Side-chain edits to a minibinder against a DUF177 domain-containing protein

An exposed leucine on a helix of this DUF177 domain-containing protein offers a hydrophobic foothold in a site rich in acidic residues. The binder is a two-helix miniprotein of 69 residues. All structures and binding outcomes here come from computational prediction, and none has been measured.

Target sequence: MQENDPLVFRYADIKAEGGRNVKLAPAPAAYADVFDSPDTLKKLRLELDFSVGGDSILLEGRIYAELELICARCGDPLARAFEDSFDEVYPDSLEYIDARELIRETVALVAPIKVLCSDACKGRCLVCGVNRNSKTCGCRTDKASPFSALKDLDLKTPGKPGKKNSK

Starting binder sequence: WKREYRKFLRELKRRFLKEKRKYEEMLKELLKNKGSKSYKLKIKIFLRILKRKKKNFGKRFEFEWNKRQ

Modelled complex:
């Protein structure tokens, strides 16, 4: 049962081999629930390196993740690759080494909290939504209202000079 | 031997504190962005990882020190 999971290992087997190196590419759907969007994770590769000590085994792992994200300033979609590493020491009292939770947690935090399409990204206008990296608008940049999106739900009302309904 | 032990401990402490600071900066950014749908989940995972890394420091130290003996 546990022997059939590619991320669960028998302690004695790794010790007898004097270590092990494992490369896997799990289905991204297995980790979709740790992201804001289930489509965020596009590709995941794992590299696990097991080192045998006197009475313990060290796991040093790396993940390589390809994500589809949203720029924190302009909101445009972007594709980025991230990598992260993790480690764990397993005592010889264990019959099985289960790396599933450790990998899941590492994947959940692989991307920075904020990602920019460019370090020089100017963002978008909080009033009209134009991407300032490609256009300039004359809107006032007061703090964004929670109702800014509601002003654009339907057709614009003729005769209104601004994009906000109130101030 | 005592000198080697202390030197090795200082090196591992440096690596641990550097990693801890990196995670603390990530937490600050996460707290500024509470609007994320996964905010509460990522906070929980983040705190669990910090606790694990703190506990794991001692285990990692013992593994590497015993390997040098």
């Amino acid at each position: 049962m546990q022997e059939n999971d590619p991320l669960v290992f028998r302690y004695a087997d790794i010790k007898a081999e004097g270590g092990r190196n494992v490369k896997l590419a799990p289905a991204p759907a297995a980790y979709a629930d740790v992201f804001d969007s289930p489509d965020t994770l596009k590709k995941l590769r794992l590299e696990l390196d097991f080192s045998v000590g006197g009475d313990s085994i060290l796991l040093e792992g790396r993940i390589y993740a390809e994500l589809e994200l949203i720029c924190a300033r302009c909101g445009d979609p972007l594709a980025r690759a991230f990598e992260d590493s993790f480690d764990e020491v397993y005592p010889d009292s264990l019959e099985y080494i289960d790396a599933r939770e450790l990998i899941r947690e590492t994947v959940a935090l692989v991307a920075p909290i904020k990602v920019l399409c460019s370090d020089a990204c100017k963002g978008r206008c909080l009033v009209c939504g134009v991407n300032r990296n490609s256009k300039t608008c004359g809107c006032r940049t007061d703090k964004a209202s929670p109702f800014s999106a509601l002003k654009d739900l339907d057709l614009k009302t003729p005769g209104k000079p601004g994009k906000k309904n109130s101030k | 031997w005592k000198r080697e032990y202390r030197k090795f401990l200082r090196e591992l402490k440096r690596r641990f504190l550097k990693e801890k600071r990196k995670y603390e900066e990530m937490l600050k950014e996460l707290l500024k962005n509470k609007g994320s749908k996964s905010y509460k989940l990522k906070i929980k995972i983040f705190l669990r990882i910090l606790k694990r890394k703190k506990k794991n420091f001692g285990k990692r130290f013992e593994f590497e020190w015993n390997k040098r003996q």

That leucine is target L109, and K42, I45, F46 and I49 of the binder's second helix gather around it. Binder R48 and R52 pair with target E105, while binder K59, R60 and F63 reach the target's strands. Near the turn between its helices, the binder meets target loop residues D36 and I113. Each design is compared with the current lead, initially this starting sequence.

1. The binder edit L41Y is predicted to be harmless, and the current lead stays as it is. Leucine rests against target V34 from the second helix, and tyrosine does the same. The position appears to have room for a ring, but the extra bulk and hydroxyl find no new partner.

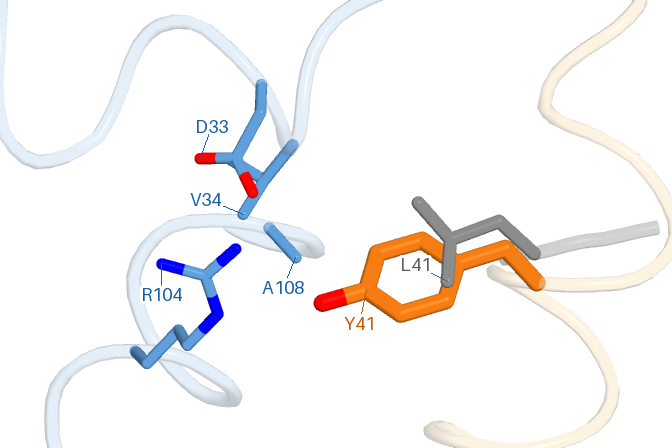
L41Y, with the old side chain in gray, the new one in orange, and target D33, V34, R104 and A108 in blue. Throughout, dashed lines are the polar contacts of just the one model drawn; a bond that most other predictions lack is treated as absent in the text.

2. S36Y, in the binder's connecting loop, is predicted to be neutral and is not kept. Serine hydrogen-bonds to target D36, whereas tyrosine makes no lasting contact, and the backbone hydrogen bond from binder S38 to D36 also goes. These bonds seem dispensable here.

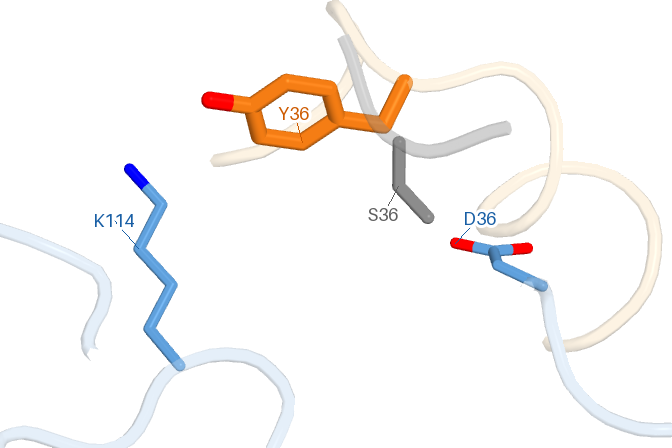
S36Y beside target D36 and K114.

3. F8L is predicted to be helpful, and this design becomes the current lead. Neither side chain at this first-helix position holds a contact with the target, so the interface does not explain the gain. Leucine favors helices and may suit the binder's own fold better.

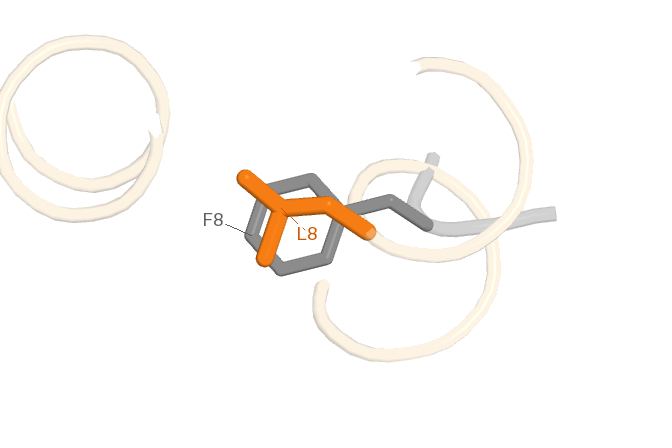
F8L, with no target residue near enough to draw.

4. Together, N33L and I45S are predicted to be harmful and are set aside. In the binder's loop, asparagine touches target I113 and hydrogen-bonds to K114; leucine does neither. Serine on the second helix still meets target E105 and L109, though with less nonpolar surface than isoleucine. Binder E29 and L30 also leave I113. Poorer hydrophobic coverage is a plausible cause, but either edit could be responsible.

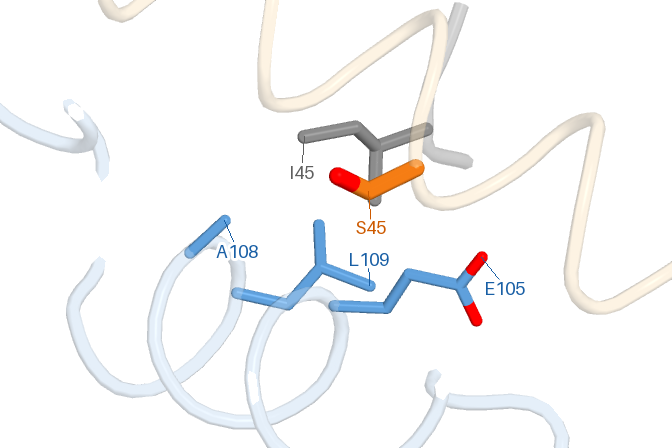
I45S with target E105, A108 and L109.

5. Pairing S38N with K42M on the second helix is predicted to be harmless, without displacing the current lead. Where serine only grazes target D36, asparagine hydrogen-bonds to the backbone of V34 and F35 and makes a backbone hydrogen bond with D36. Methionine lies against target L109 as lysine does, suggesting that this contact uses the side chain's nonpolar length more than its charge.

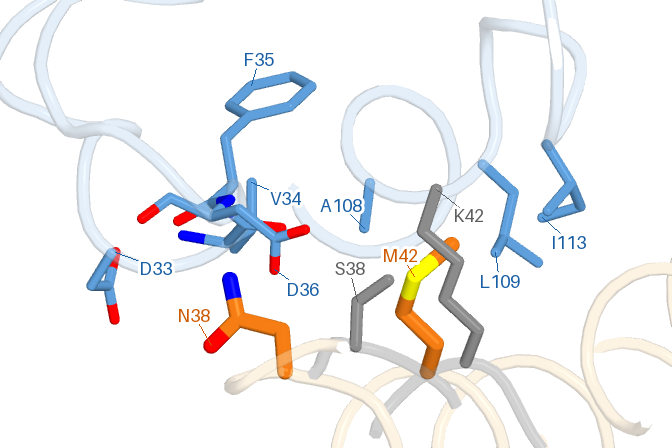
S38N and K42M with target residues including V34, F35, D36 and L109.

6. W1N and F16Y are predicted to be helpful as a pair, and both enter the current lead. Neither the binder's N-terminal residue nor position 16 in the first helix engages the target steadily, before or after. Elsewhere, binder F46 gains contact with target I113. The benefit may be indirect, and it cannot be assigned to one edit.

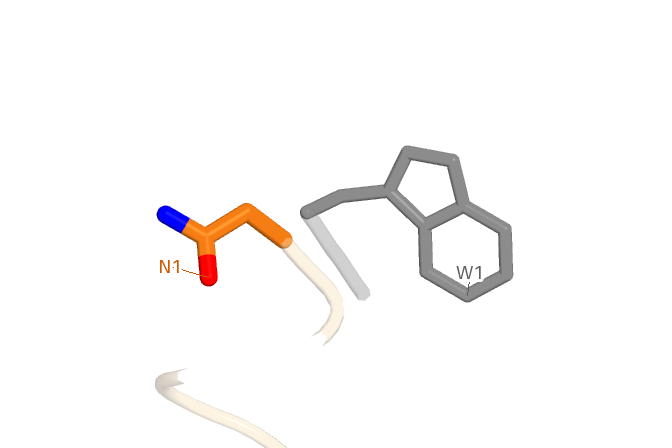
W1N, with no target residue within drawing range.

7. The prediction for K22H is neutral, so lysine stays. From the first helix it forms a salt bridge with target D84, which the shorter, mostly uncharged histidine gives up. Binder R60 also slips off target V89. Neither contact appears essential.

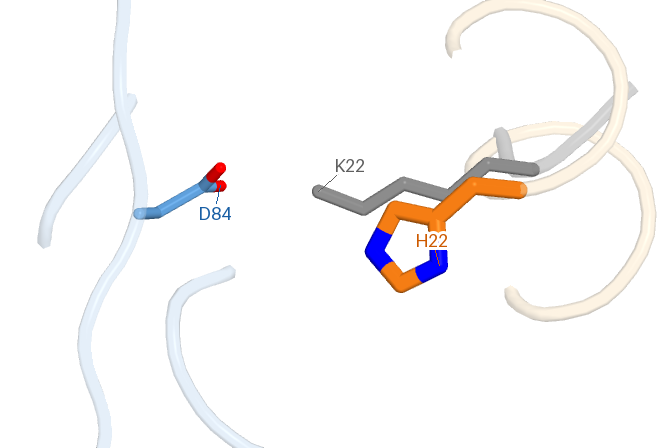
K22H and target D84.

8. F63H is predicted to be harmful and is dropped. Near the end of the second helix, phenylalanine spreads across target S51, V52, G53, S56, I57, L58 and V89. Histidine keeps part of this footprint and hydrogen-bonds to S56, but loses S51 and V89. Binder E19 also comes near the like-charged target D87. The patch probably prefers a larger, nonpolar ring to an added hydrogen bond.

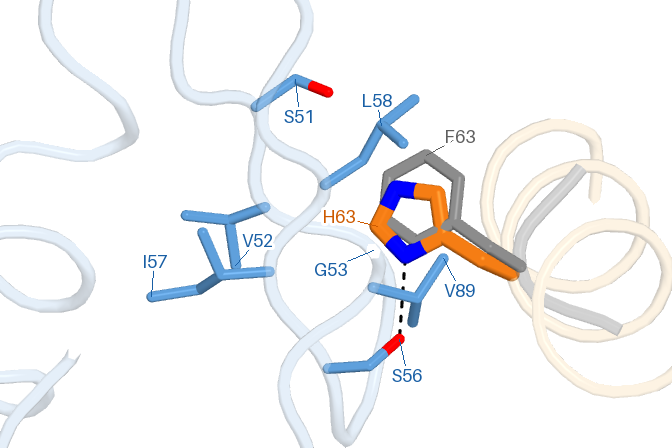
F63H among target S51, V52, G53, S56, I57, L58 and V89.

9. The combination of L30I and K37R is predicted to be harmful, leaving the current lead in place. Isoleucine on the first helix retains leucine's contact with target I113. Arginine at the start of the second helix stays against target D36 and adds a backbone hydrogen bond. Binder F46 loses I113 and R60 loses V89, but the contacts give no clear reason why such conservative edits should cost anything.

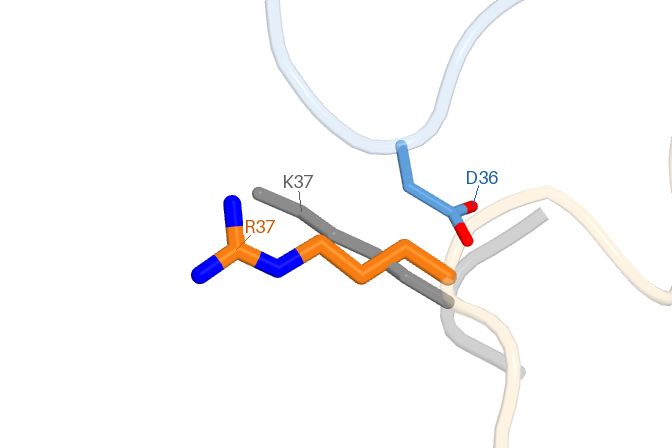
K37R next to target D36.

10. E62R reverses a charge on the second helix and is predicted to be harmless; it is not carried forward. Neither residue has a stable partner on the target. Even against an acidic site, added positive charge seems to offer little when it reaches no carboxylate.

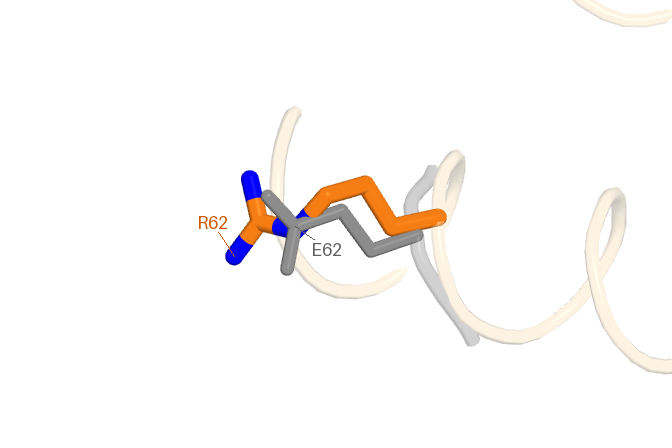
E62R, with no target residue close enough to show.

11. R60P is predicted to be very harmful, and arginine is retained. It forms salt bridges with target E60 and D87 while lying against L58 and V89. Proline touches D87 and V89 but makes neither bridge, and binder E64 ends up near the like charge of target E60. Proline also lacks the amide hydrogen needed within a helix, so lost charge pairing and backbone distortion may both contribute.

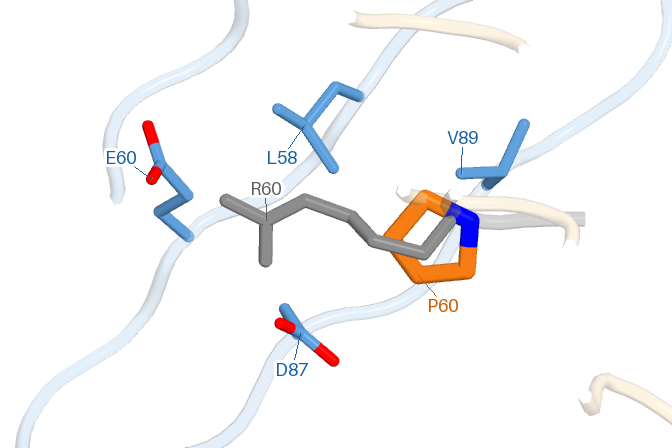
R60P with target L58, E60, D87 and V89.

12. K37M with K59N is predicted to be harmful, and neither is kept. Methionine only brushes target D36, where lysine sits against it, while asparagine farther along the second helix preserves the contact with target V89. Removing positive charges near an acidic surface could explain the result, although the edits' separate effects are unknown.

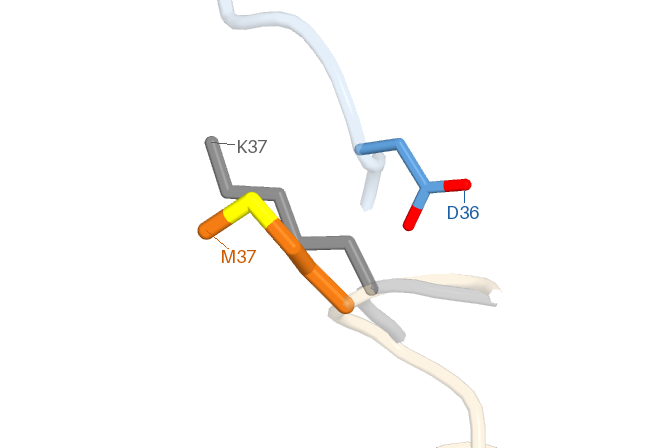
K37M beside target D36.

13. Combining E29F and K37L is predicted to be strongly harmful, so the current lead stands. Phenylalanine on the first helix keeps glutamate's contact with target I113 and adds K114, but leucine loses target D36. Binder Y23 and M26 come away from target L109, and binder S36 loses its hydrogen bond to D36. This suggests a wider shift in packing. Position 37 is never edited alone, so its share remains uncertain.

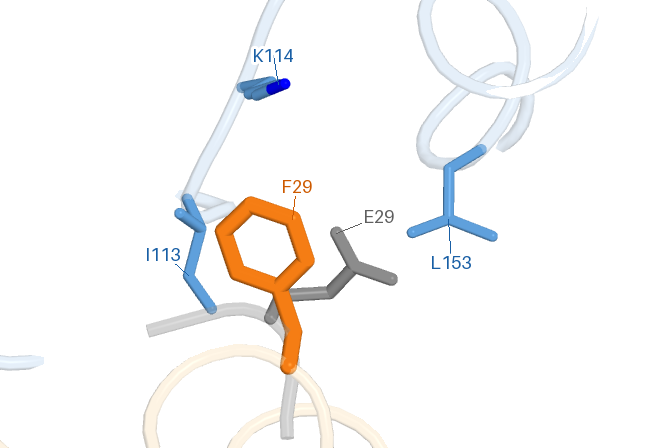
E29F with target I113, K114 and L153.

14. E64V, late in the second helix, is predicted to be harmful and is discarded. Glutamate makes only glancing contact with target L58 and valine has no steady partner, which explains little. Binder F46 and R60 lose their respective contacts with target I113 and V89. Valine's weaker preference for helices might unsettle the segment carrying binder R60 and F63.

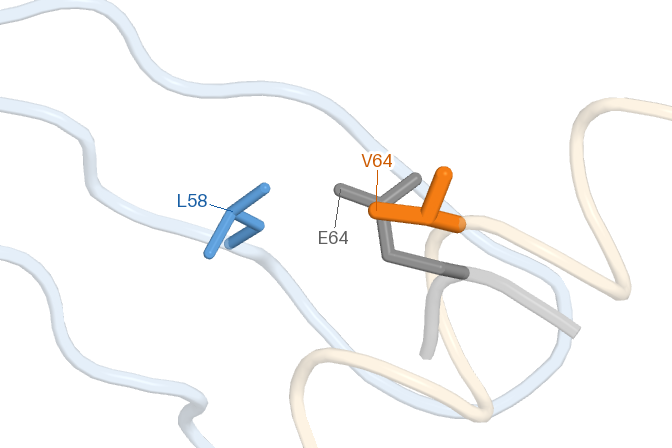
E64V near target L58.

15. For F63N the predicted effect is harmful, and phenylalanine remains. Asparagine hydrogen-bonds to target S51 and touches L58, abandoning the rest of the ring's footprint. The binder shifts, gaining salt bridges from R52 and K55 to target E88 while losing hydrogen bonds to target D36. As with histidine, new polar contacts apparently cannot replace broad nonpolar packing.

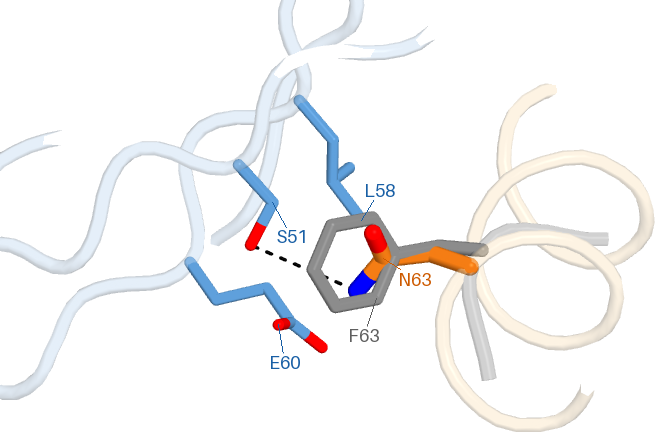
F63N with target S51, L58 and E60, the old binder superimposed on the new pose.

16. F46V is predicted to be helpful and joins the current lead. In the middle of the second helix, phenylalanine touches target L109 and I113, while valine keeps only L109. Binder M26 and Y39 now reach I113, although binder K37 and S38 give up contacts with target D36. The smaller side chain may let its neighbors settle around the target's hydrophobic patch.

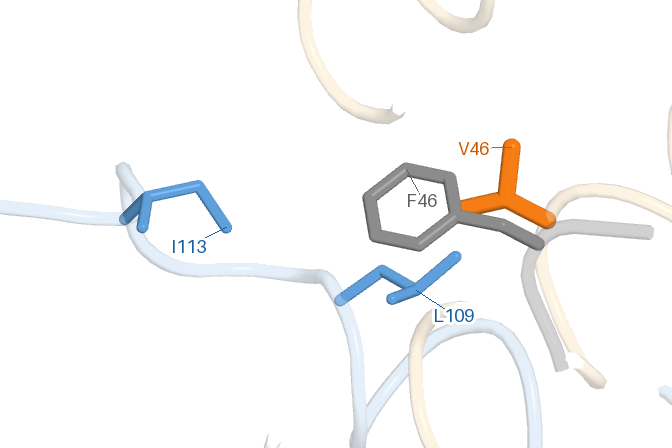
F46V with target L109 and I113.

17. M26Y and K53D together are predicted to be severely harmful and are not adopted. Methionine on the first helix covers target L109 and I113, whereas tyrosine holds neither. Lysine on the second helix lightly touches target D87; aspartate loses that contact and could be repelled. Binder K22, Y23 and E29 also lose their partners, suggesting that the first helix pulls away. Either edit, or both, could drive this.

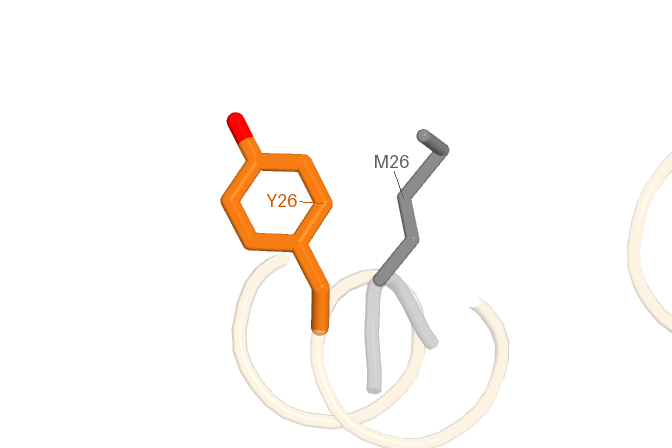
M26Y with the old binder superimposed on the new pose and no target residue near enough to draw.

18. Near the binder's C-terminus, K67R is predicted to be harmless, and the current lead is unchanged. Lysine skims target S51, and arginine extends equally faint contact to L58 and E60. The position seems too peripheral for the choice between these basic residues to matter.

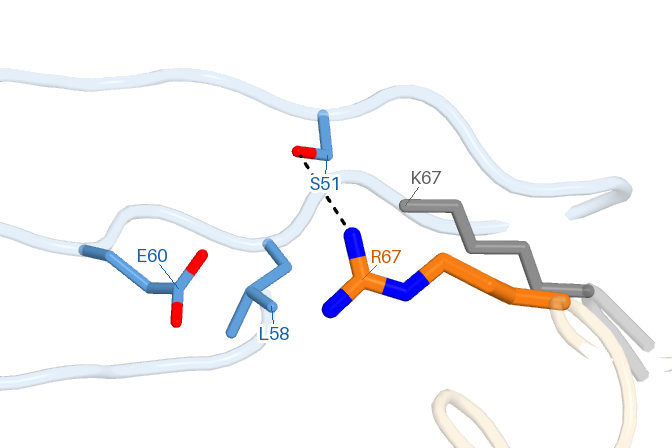
K67R with target S51, L58 and E60.

19. Y39Q is predicted to be neutral and is left out. Glutamine on the second helix gives up tyrosine's contact with target I113, and binder M26 loses it too. Meanwhile binder N33 reaches I113, S38 regains its backbone hydrogen bond to target D36, and binder K53 pairs with target D87. These gains may offset the losses.

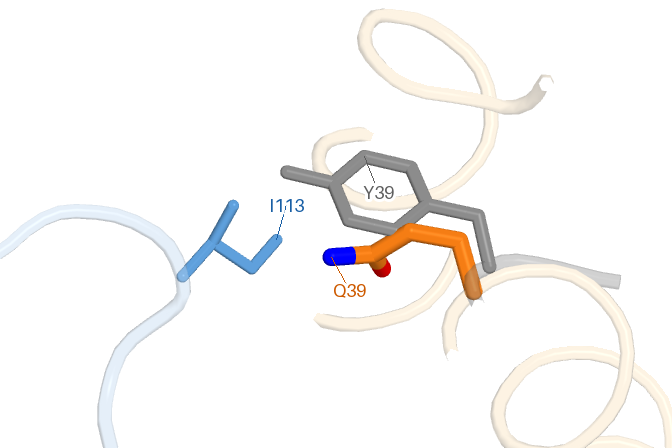
Y39Q beside target I113.

The best overall is design 16, carrying W1N, F8L, F16Y and F46V. It is predicted to be a large improvement over the start, with a confidently modelled interface.

Final binder sequence: NKREYRKLLRELKRRYLKEKRKYEEMLKELLKNKGSKSYKLKIKIVLRILKRKKKNFGKRFEFEWNKRQ

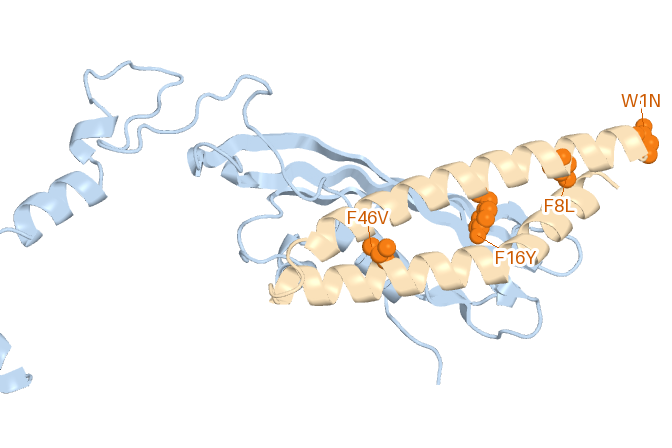
The final complex, with the target in pale blue, the binder in pale orange and side chains that differ from the start as orange spheres.

The predictions favor a binder that covers both of the target's hydrophobic patches and pairs with the acids around them. At the strands, the clearest preferences are a large nonpolar ring at binder position 63, over target G53 and L58, and arginine at 60, bridging target E60 and D87. Binder R48 and R52 meet the acidic face of the target helix around E105, though neither is tested by an edit. Around target L109 and I113, the favored arrangement has moderately sized hydrophobic side chains such as binder M26, L30, I45 and V46, with only the preference for valine over phenylalanine at 46 shown in isolation. Away from the interface, binder L8 and the N1 and Y16 pair are also favored.

The predictions argue against proline at binder position 60, smaller polar residues at 63 and valine at 64. Less certainly, since the evidence comes from paired edits, they discourage tyrosine at 26, serine at 45, an acid at 53 and replacing K37. Extra hydrogen bonds and charges at the rim offer little predicted benefit compared with close nonpolar packing and well-placed salt bridges on intact helices.